Student: The target is a type II toxin-antitoxin RelE/ParE family toxin from Sphingomonas. Its site mixes greasy leucines with arginines and glutamines. How can a minibinder cover the former while satisfying the polar groups of the latter?

Target: MPSLRTCCAKSSRRYPASMAELRLSGAARRDLREIRREGVRLHGDAASEAYLLGLDRLFALLRQQPFAGQARAEFRQSMRSLSHRPHRILYHVEGNTVIIDRILHQARDVGRALREDQ

Starting binder: MKLKLKILQEDKIDDDNVVRIYKVLSGELPGAQAIVQYTKSDIEAPEGVKLSAVFLFPNGKDITLEVPVNPKKNEVDVSDEDFEKLKKLAQ

Predicted complex (target, then binder):
């Protein structure tokens, strides 16, 4: 496991040498709980589970290629997004870590949602 | 202009969604990759579909363009203006 790559840690390279770490912000964890709750209520347990598995596969993709999402500097410097309809995964990269900032319904105003974070 | 693509990786996210990572086959864009999210209907469309493509370069730069992508032919159609942007970033 290549857990220590000091020369790569200071590099500005965007092509990954190894899988990145991935972390969810507190706000993103709350978003996930709401998504799970709403999904179960509207579509049932099986549909909600399948949807969450799709999200997990996209998280795995981001660990392999942190820059796979669209750059969204209009929302925040270094912000990126990846679609999982009807939601968007909003994230940024710090060193070798992908930080999931929010997971918002595509109809929501991203700017307002980001200002409402604690 | 049409840029040929080679599939490097395809991840099925669910029954209706897939992500492809491509190598861009252009001598003027050495080492460039493109990443596109497709729905099932995008894959099945008989013609190209205008989608967001993230272009990545070995120098660490990237750009997102809204361009017609043909997943059956593995092609992307970029305007002359967009191609100049890609070349500048590749340098």
């Amino acid at each position: 496991m290549p857990s220590l790559r000091t020369c790569c840690a200071k590099s500005s390279r965007r092509y990954p040498a190894s899988m990145a770490e991935l972390r969810l912000s507190g706000a993103a964890r709350r978003d996930l709980r709401e998504i799970r709750r709403e999904g179960v209520r509207l579509h049932g347990d099986a549909a909600s589970e399948a949807y969450l598995l799709g999200l997990d596969r996209l998280f795995a993709l981001l660990r392999q290629q942190p820059f796979a999402g669209q750059a969204r500097a209009e929302f925040r410097q270094s912000m990126r997004s990846l679609s999982h309809r009807p939601h968007r995964i909003l994230y940024h990269v710090e060193g070798n870590t992908v930080i999931i900032d929010r997971i918002l319904h595509q109809a929501r105003d991203v700017g307002r949602a980001l200002r409402e974070d604690q | 202009m049409k840029l040929k693509l080679k599939i490097l990786q395809e991840d099925k996210i669910d029954d209706d969604n897939v992500v492809r990572i491509y190598k861009v086959l252009s001598g003027e864009l050495p080492g460039a990759q493109a990443i596109v999210q497709y729905t099932k209907s995008d894959i099945e469309a008989p013609e190209g579909v205008k989608l967001s493509a993230v272009f990545l370069f070995p120098n660490g730069k990237d750009i997102t363009l809204e361009v017609p992508v043909n997943p059956k032919k593995n092609e992307v159609d970029v305007s002359d203006e967009d191609f100049e942007k890609l070349k500048k970033l590749a340098q």

Tutor: We can compare each variant with the template, the best binder design so far. All structures and effects on binding here are computed estimates, not measurements.

Student: How does the I13L variant bind compared with the template?

Tutor: More weakly, by prediction. On the binder's first strand, I13 rests against target G54, R57 and L58, with a backbone hydrogen bond to R57. Leucine loses that bond and the G54 contact, suggesting that branching matters as well as greasiness.

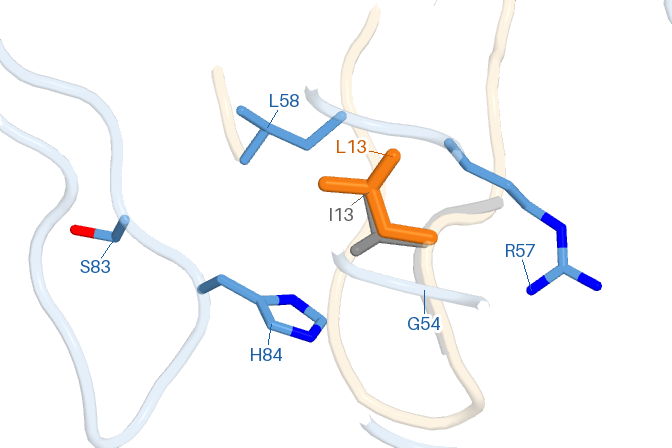
I13L near target G54, R57 and L58, with the old side chain gray, the new one orange and target residues blue. These views use one predicted model apiece and draw its polar contacts as dashes; the description keeps to bonds found in a majority of the models.

Student: Does T64V leave binding intact?

Tutor: No, predicted binding suffers badly. Binder T64, on strand five, lies against target Q70, and with valine no reliable pose emerges. The two side chains are similar in size, so the hydroxyl probably matters.

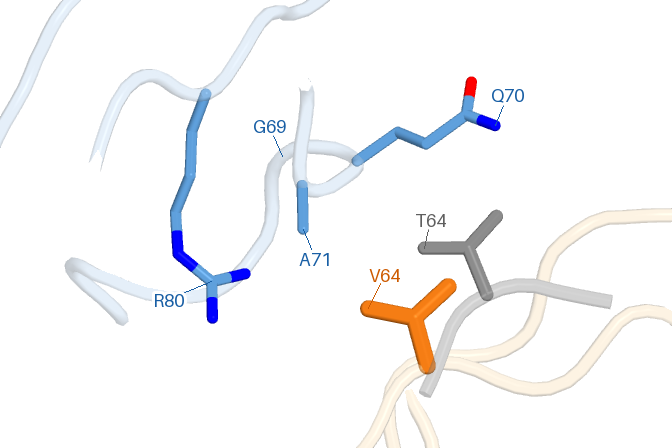
T64V near target Q70 and A71.

Student: Would V54Y help or hurt?

Tutor: It is predicted to hurt greatly. Binder V54, on strand four, only grazes the target loop from F67 to Q70. Tyrosine leaves the binder's placement uncertain, perhaps because the ring lacks room.

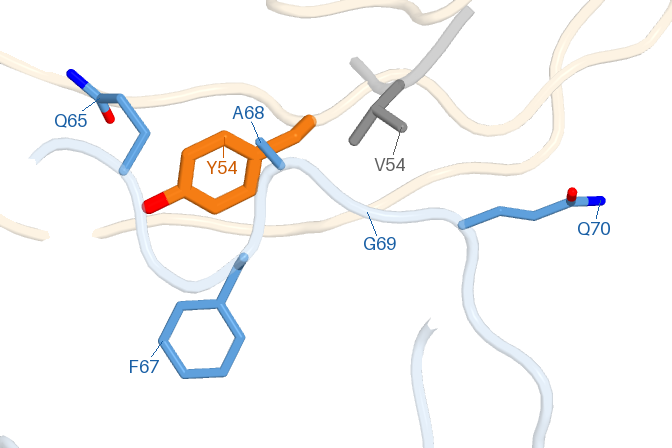
V54Y beside target F67, A68, G69 and Q70.

Student: Does D62E make a stronger or weaker binder?

Tutor: Much weaker, as modelled. This strand-five position keeps its salt bridge to target R80 and gains contact with target F67, but binder I13 and L56 lose their packing against target R57 and Q65, respectively. The longer acid may nudge the whole sheet.

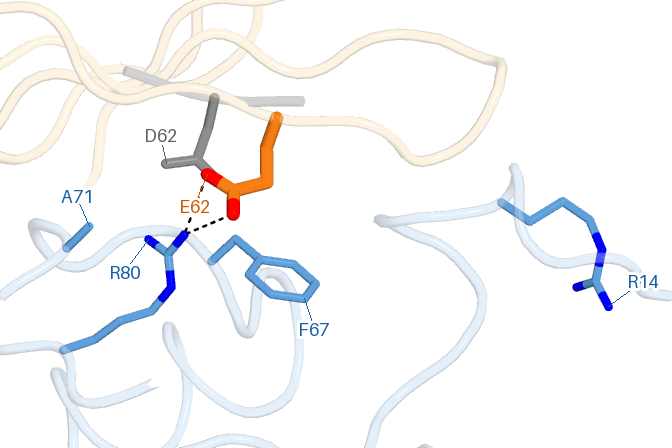
D62E near target F67 and R80.

Student: Does S52E+G60A make the binder less effective?

Tutor: Yes, it is expected to. Binder position 52, on strand four, skims target Q70 either way, and position 60, on strand five, has no lasting contact before or after. The contacts don't explain the decline.

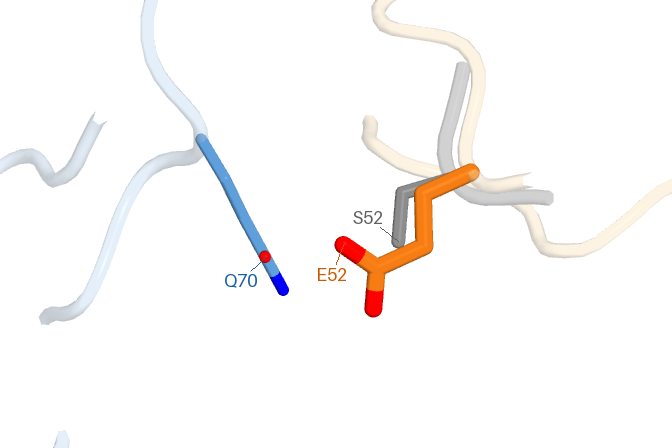
S52E beside target Q70.

Student: Is binding lost with Q37T?

Tutor: Predicted binding declines steeply. Binder Q37, on strand three, touches target L82 and S83 and hydrogen-bonds to the S83 backbone. Threonine yields no dependable pose, plausibly because it cannot put a polar group in the same place.

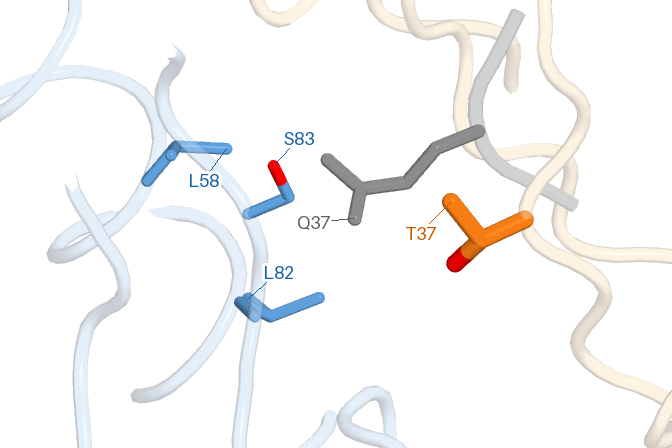
Q37T near target L82 and S83.

Student: How does Q37W compare with the template?

Tutor: It is predicted to bind far more weakly, again without a trustworthy pose. Tryptophan has reach but is bulky and rigid, so both swaps suggest that the target S83 backbone suits a slender, flexible amide.

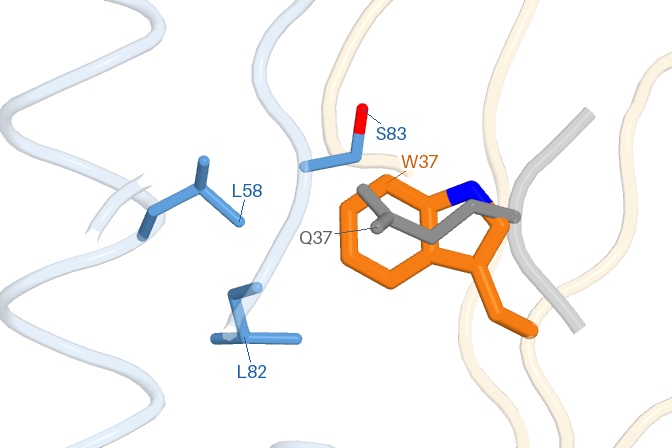
Q37W near target L58, L82 and S83.

Student: Does binding survive I13Q+L56F?

Tutor: It is severely impaired in the prediction, with no clear placement. Glutamine puts a polar group where binder I13 meets target L58, while phenylalanine enlarges strand-four L56, which sits against target Q65 and F67. Either could be responsible.

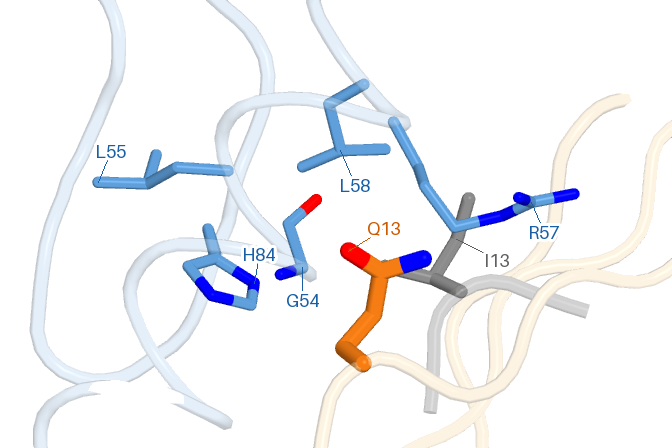
I13Q near target G54, R57 and L58.

Student: Would D11H help or hurt the interaction?

Tutor: Help, by prediction, and this variant becomes the template. Binder D11, on strand one, hardly reaches target L61 and Q64, whereas histidine settles against L61. A mostly neutral ring is presumably a better neighbour for leucine than a carboxylate is.

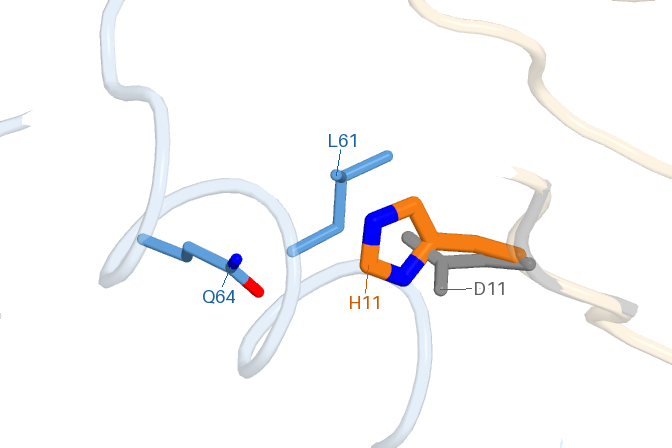
D11H beside target L61 and Q64.

Student: Would you call V19Y+S52Q stronger or weaker?

Tutor: Weaker, as computed. On strand two, binder V19 touches target L61, and tyrosine adds L58 and L82. However, binder S52 hydrogen-bonds to target Q70 in this template, and glutamine gives that up. Binder Q37 also loses its hold on target S83, and binder T64 its bond to the target A71 backbone. The extra packing apparently cannot repay the lost bonds, though neither swap can be blamed alone.

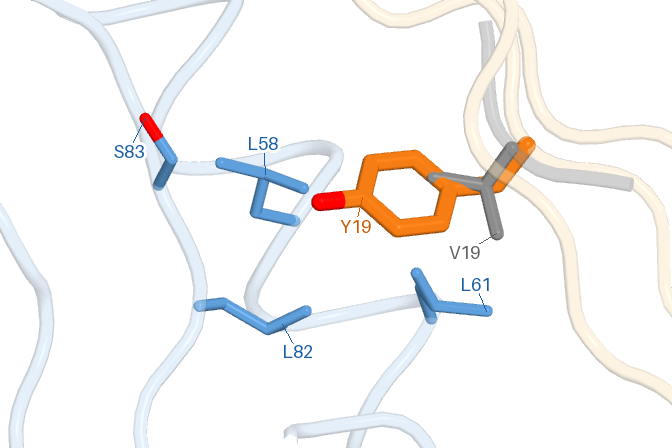
V19Y among target L58, L61 and L82.

Student: Does K23E+T39N render the binder less effective?

Tutor: No, it is predicted to be more effective, and both swaps join the template. Binder positions 23, on strand two, and 39, in a loop, make no persistent target contact before or after, so contacts don't explain the gain. Added negative charge might suit an arginine-rich site, but the two swaps' effects cannot be separated.

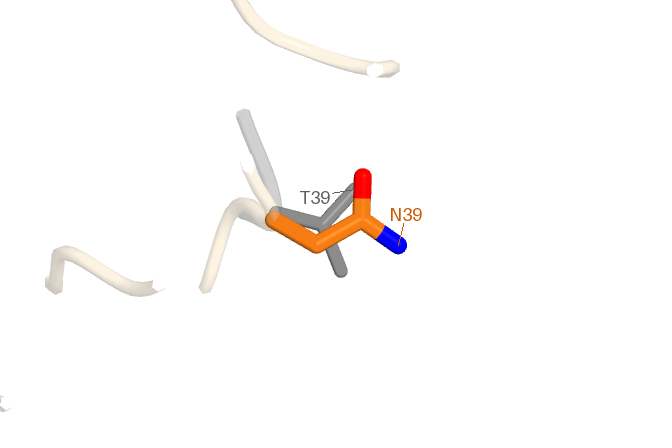
T39N, with no target residue close enough to draw.

Student: Does binding decline with L56V?

Tutor: Yes, sharply, in the prediction. In the current template, binder L56 leans on target Y15 and makes a backbone hydrogen bond to it. Valine loses both interactions and only brushes target Q65 and F67, probably lacking leucine's reach.

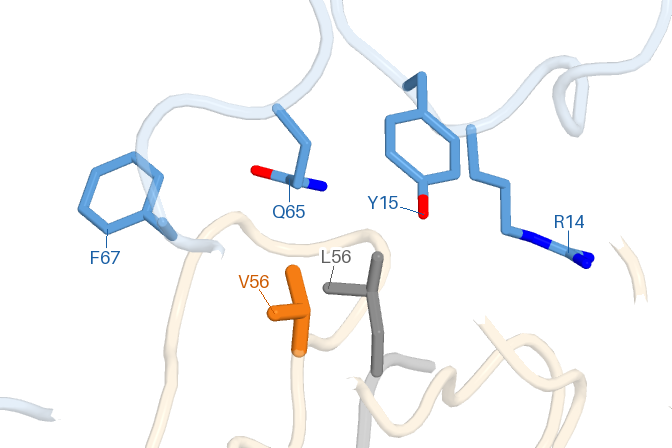
L56V near target Y15, Q65 and F67.

Student: Describe how L56A binds.

Tutor: Far more weakly than the template, as modelled. Alanine gives up target Y15 and finds no stable partner. Binder I35 also loses target Q65, and binder S52 its bond to target Q70, so leucine may help seat the surrounding sheet.

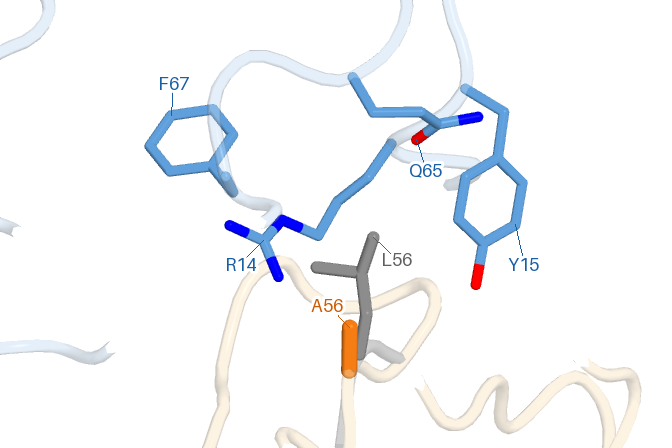
L56A near target Y15, Q65 and F67.

Student: Does L56D leave binding intact?

Tutor: No, expected binding falls a long way. Aspartate trades target Y15 for a salt bridge and backbone hydrogen bond with target R14. Binder G31 and Q33 gain contacts with that target loop, while binder I35 loses target Q65. New polar links seem a poor substitute for leucine's nonpolar fit.

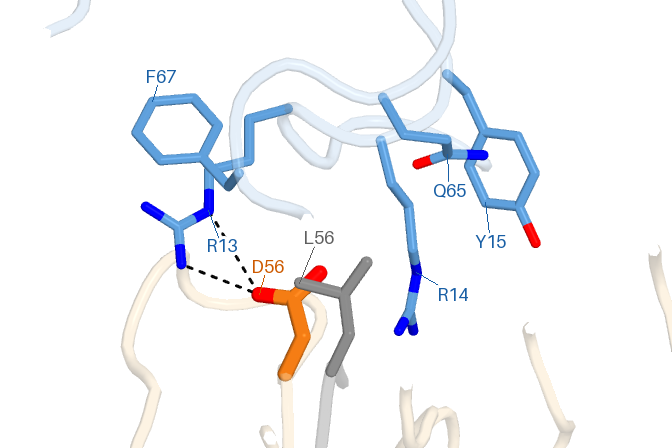
L56D near target R14 and Y15.

Student: Would Q37N+E66V help or hurt?

Tutor: It is computed to hurt heavily, leaving no credible pose. Asparagine shortens the binder amide that reaches target S83, and valine removes a strand-five charge at the fringe of target Q70. The result fits the other Q37 swaps, but E66V may contribute.

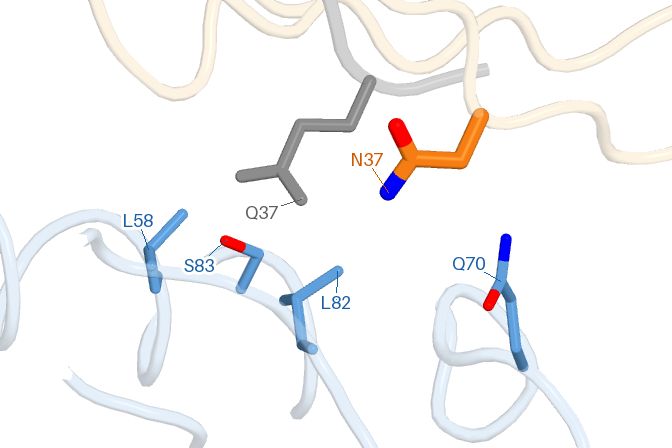
Q37N near target L82 and S83.

Student: Is Q9T+L56Y a stronger or weaker binder?

Tutor: Much weaker, by prediction. On strand one, binder Q9 only grazes target Q64 in this template, and threonine loses even that. Tyrosine meets target F67 instead of Y15, and binder Q37 stops packing against target S83. The ring may fit poorly, though its effect isn't isolated.

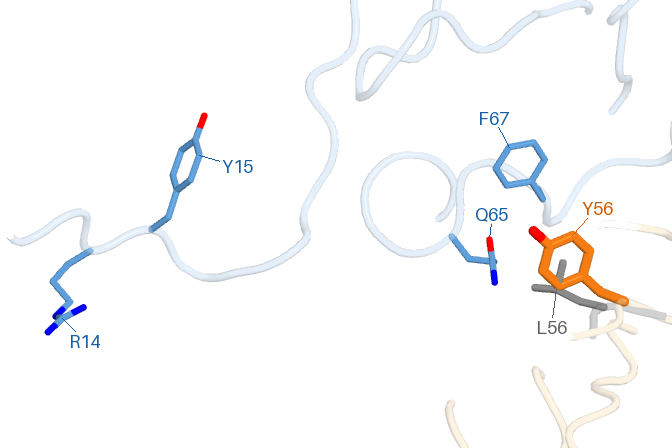
L56Y near target Y15 and F67.

Student: Does D14S make the binder less effective?

Tutor: No, predicted binding improves, and the swap is kept. Binder D14, on strand one, lightly touches target R57 and H84. Serine has no lasting contact itself, but binder N17 gains a hydrogen bond to the target S83 backbone, so the benefit may be indirect.

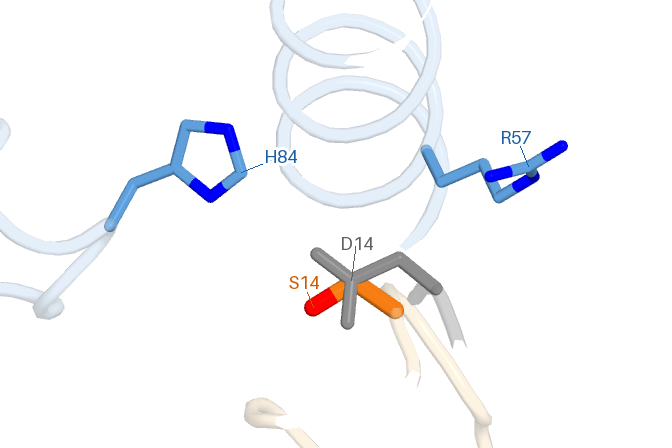
D14S near target R57 and H84.

Student: Which design is best overall?

Tutor: The one carrying D11H+D14S+K23E+T39N. It is predicted to bind far better than the start, with a confidently modelled interface.

Final binder: MKLKLKILQEHKISDDNVVRIYEVLSGELPGAQAIVQYNKSDIEAPEGVKLSAVFLFPNGKDITLEVPVNPKKNEVDVSDEDFEKLKKLAQ

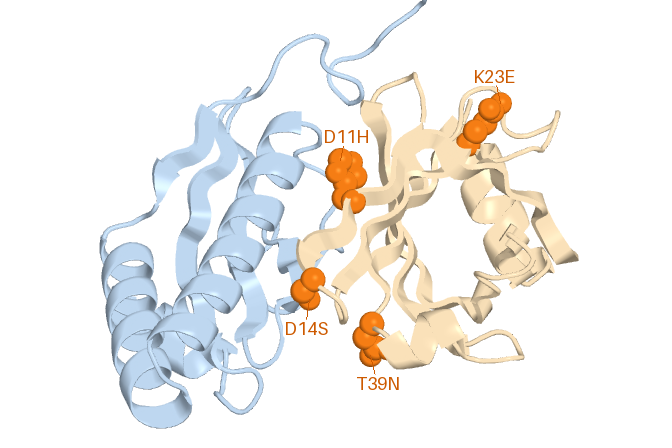
The final complex, with the target pale blue, the binder pale orange and side chains that differ from the start as orange spheres.

Student: What does this target want from a binder?

Tutor: The predictions favor closely fitted packing bordered by polar bonds. Against the target helix bearing L58 and L61, they favor binder I13, a compact V19 and histidine over aspartate at 11. Binder I21 and I35 cover target Q65, and binder position 56 does best as leucine, against target Y15.

Among polar binder residues, they favor glutamine at 37 for the target S83 backbone, threonine at 64 for target Q70 and A71, and the short acid D62 for target R80. In the final model, binder S52 also bonds to target Q70, binder N17 to target S83 and H84, and binder D16 pairs with target R85.

They disfavor changing the reach of binder positions 37 and 62, removing the hydroxyl at 64, putting a large ring at 54, or shrinking or charging 56. Added contacts can come at the cost of existing ones, while swaps at the edge of the interface, or outside it, can improve predicted binding.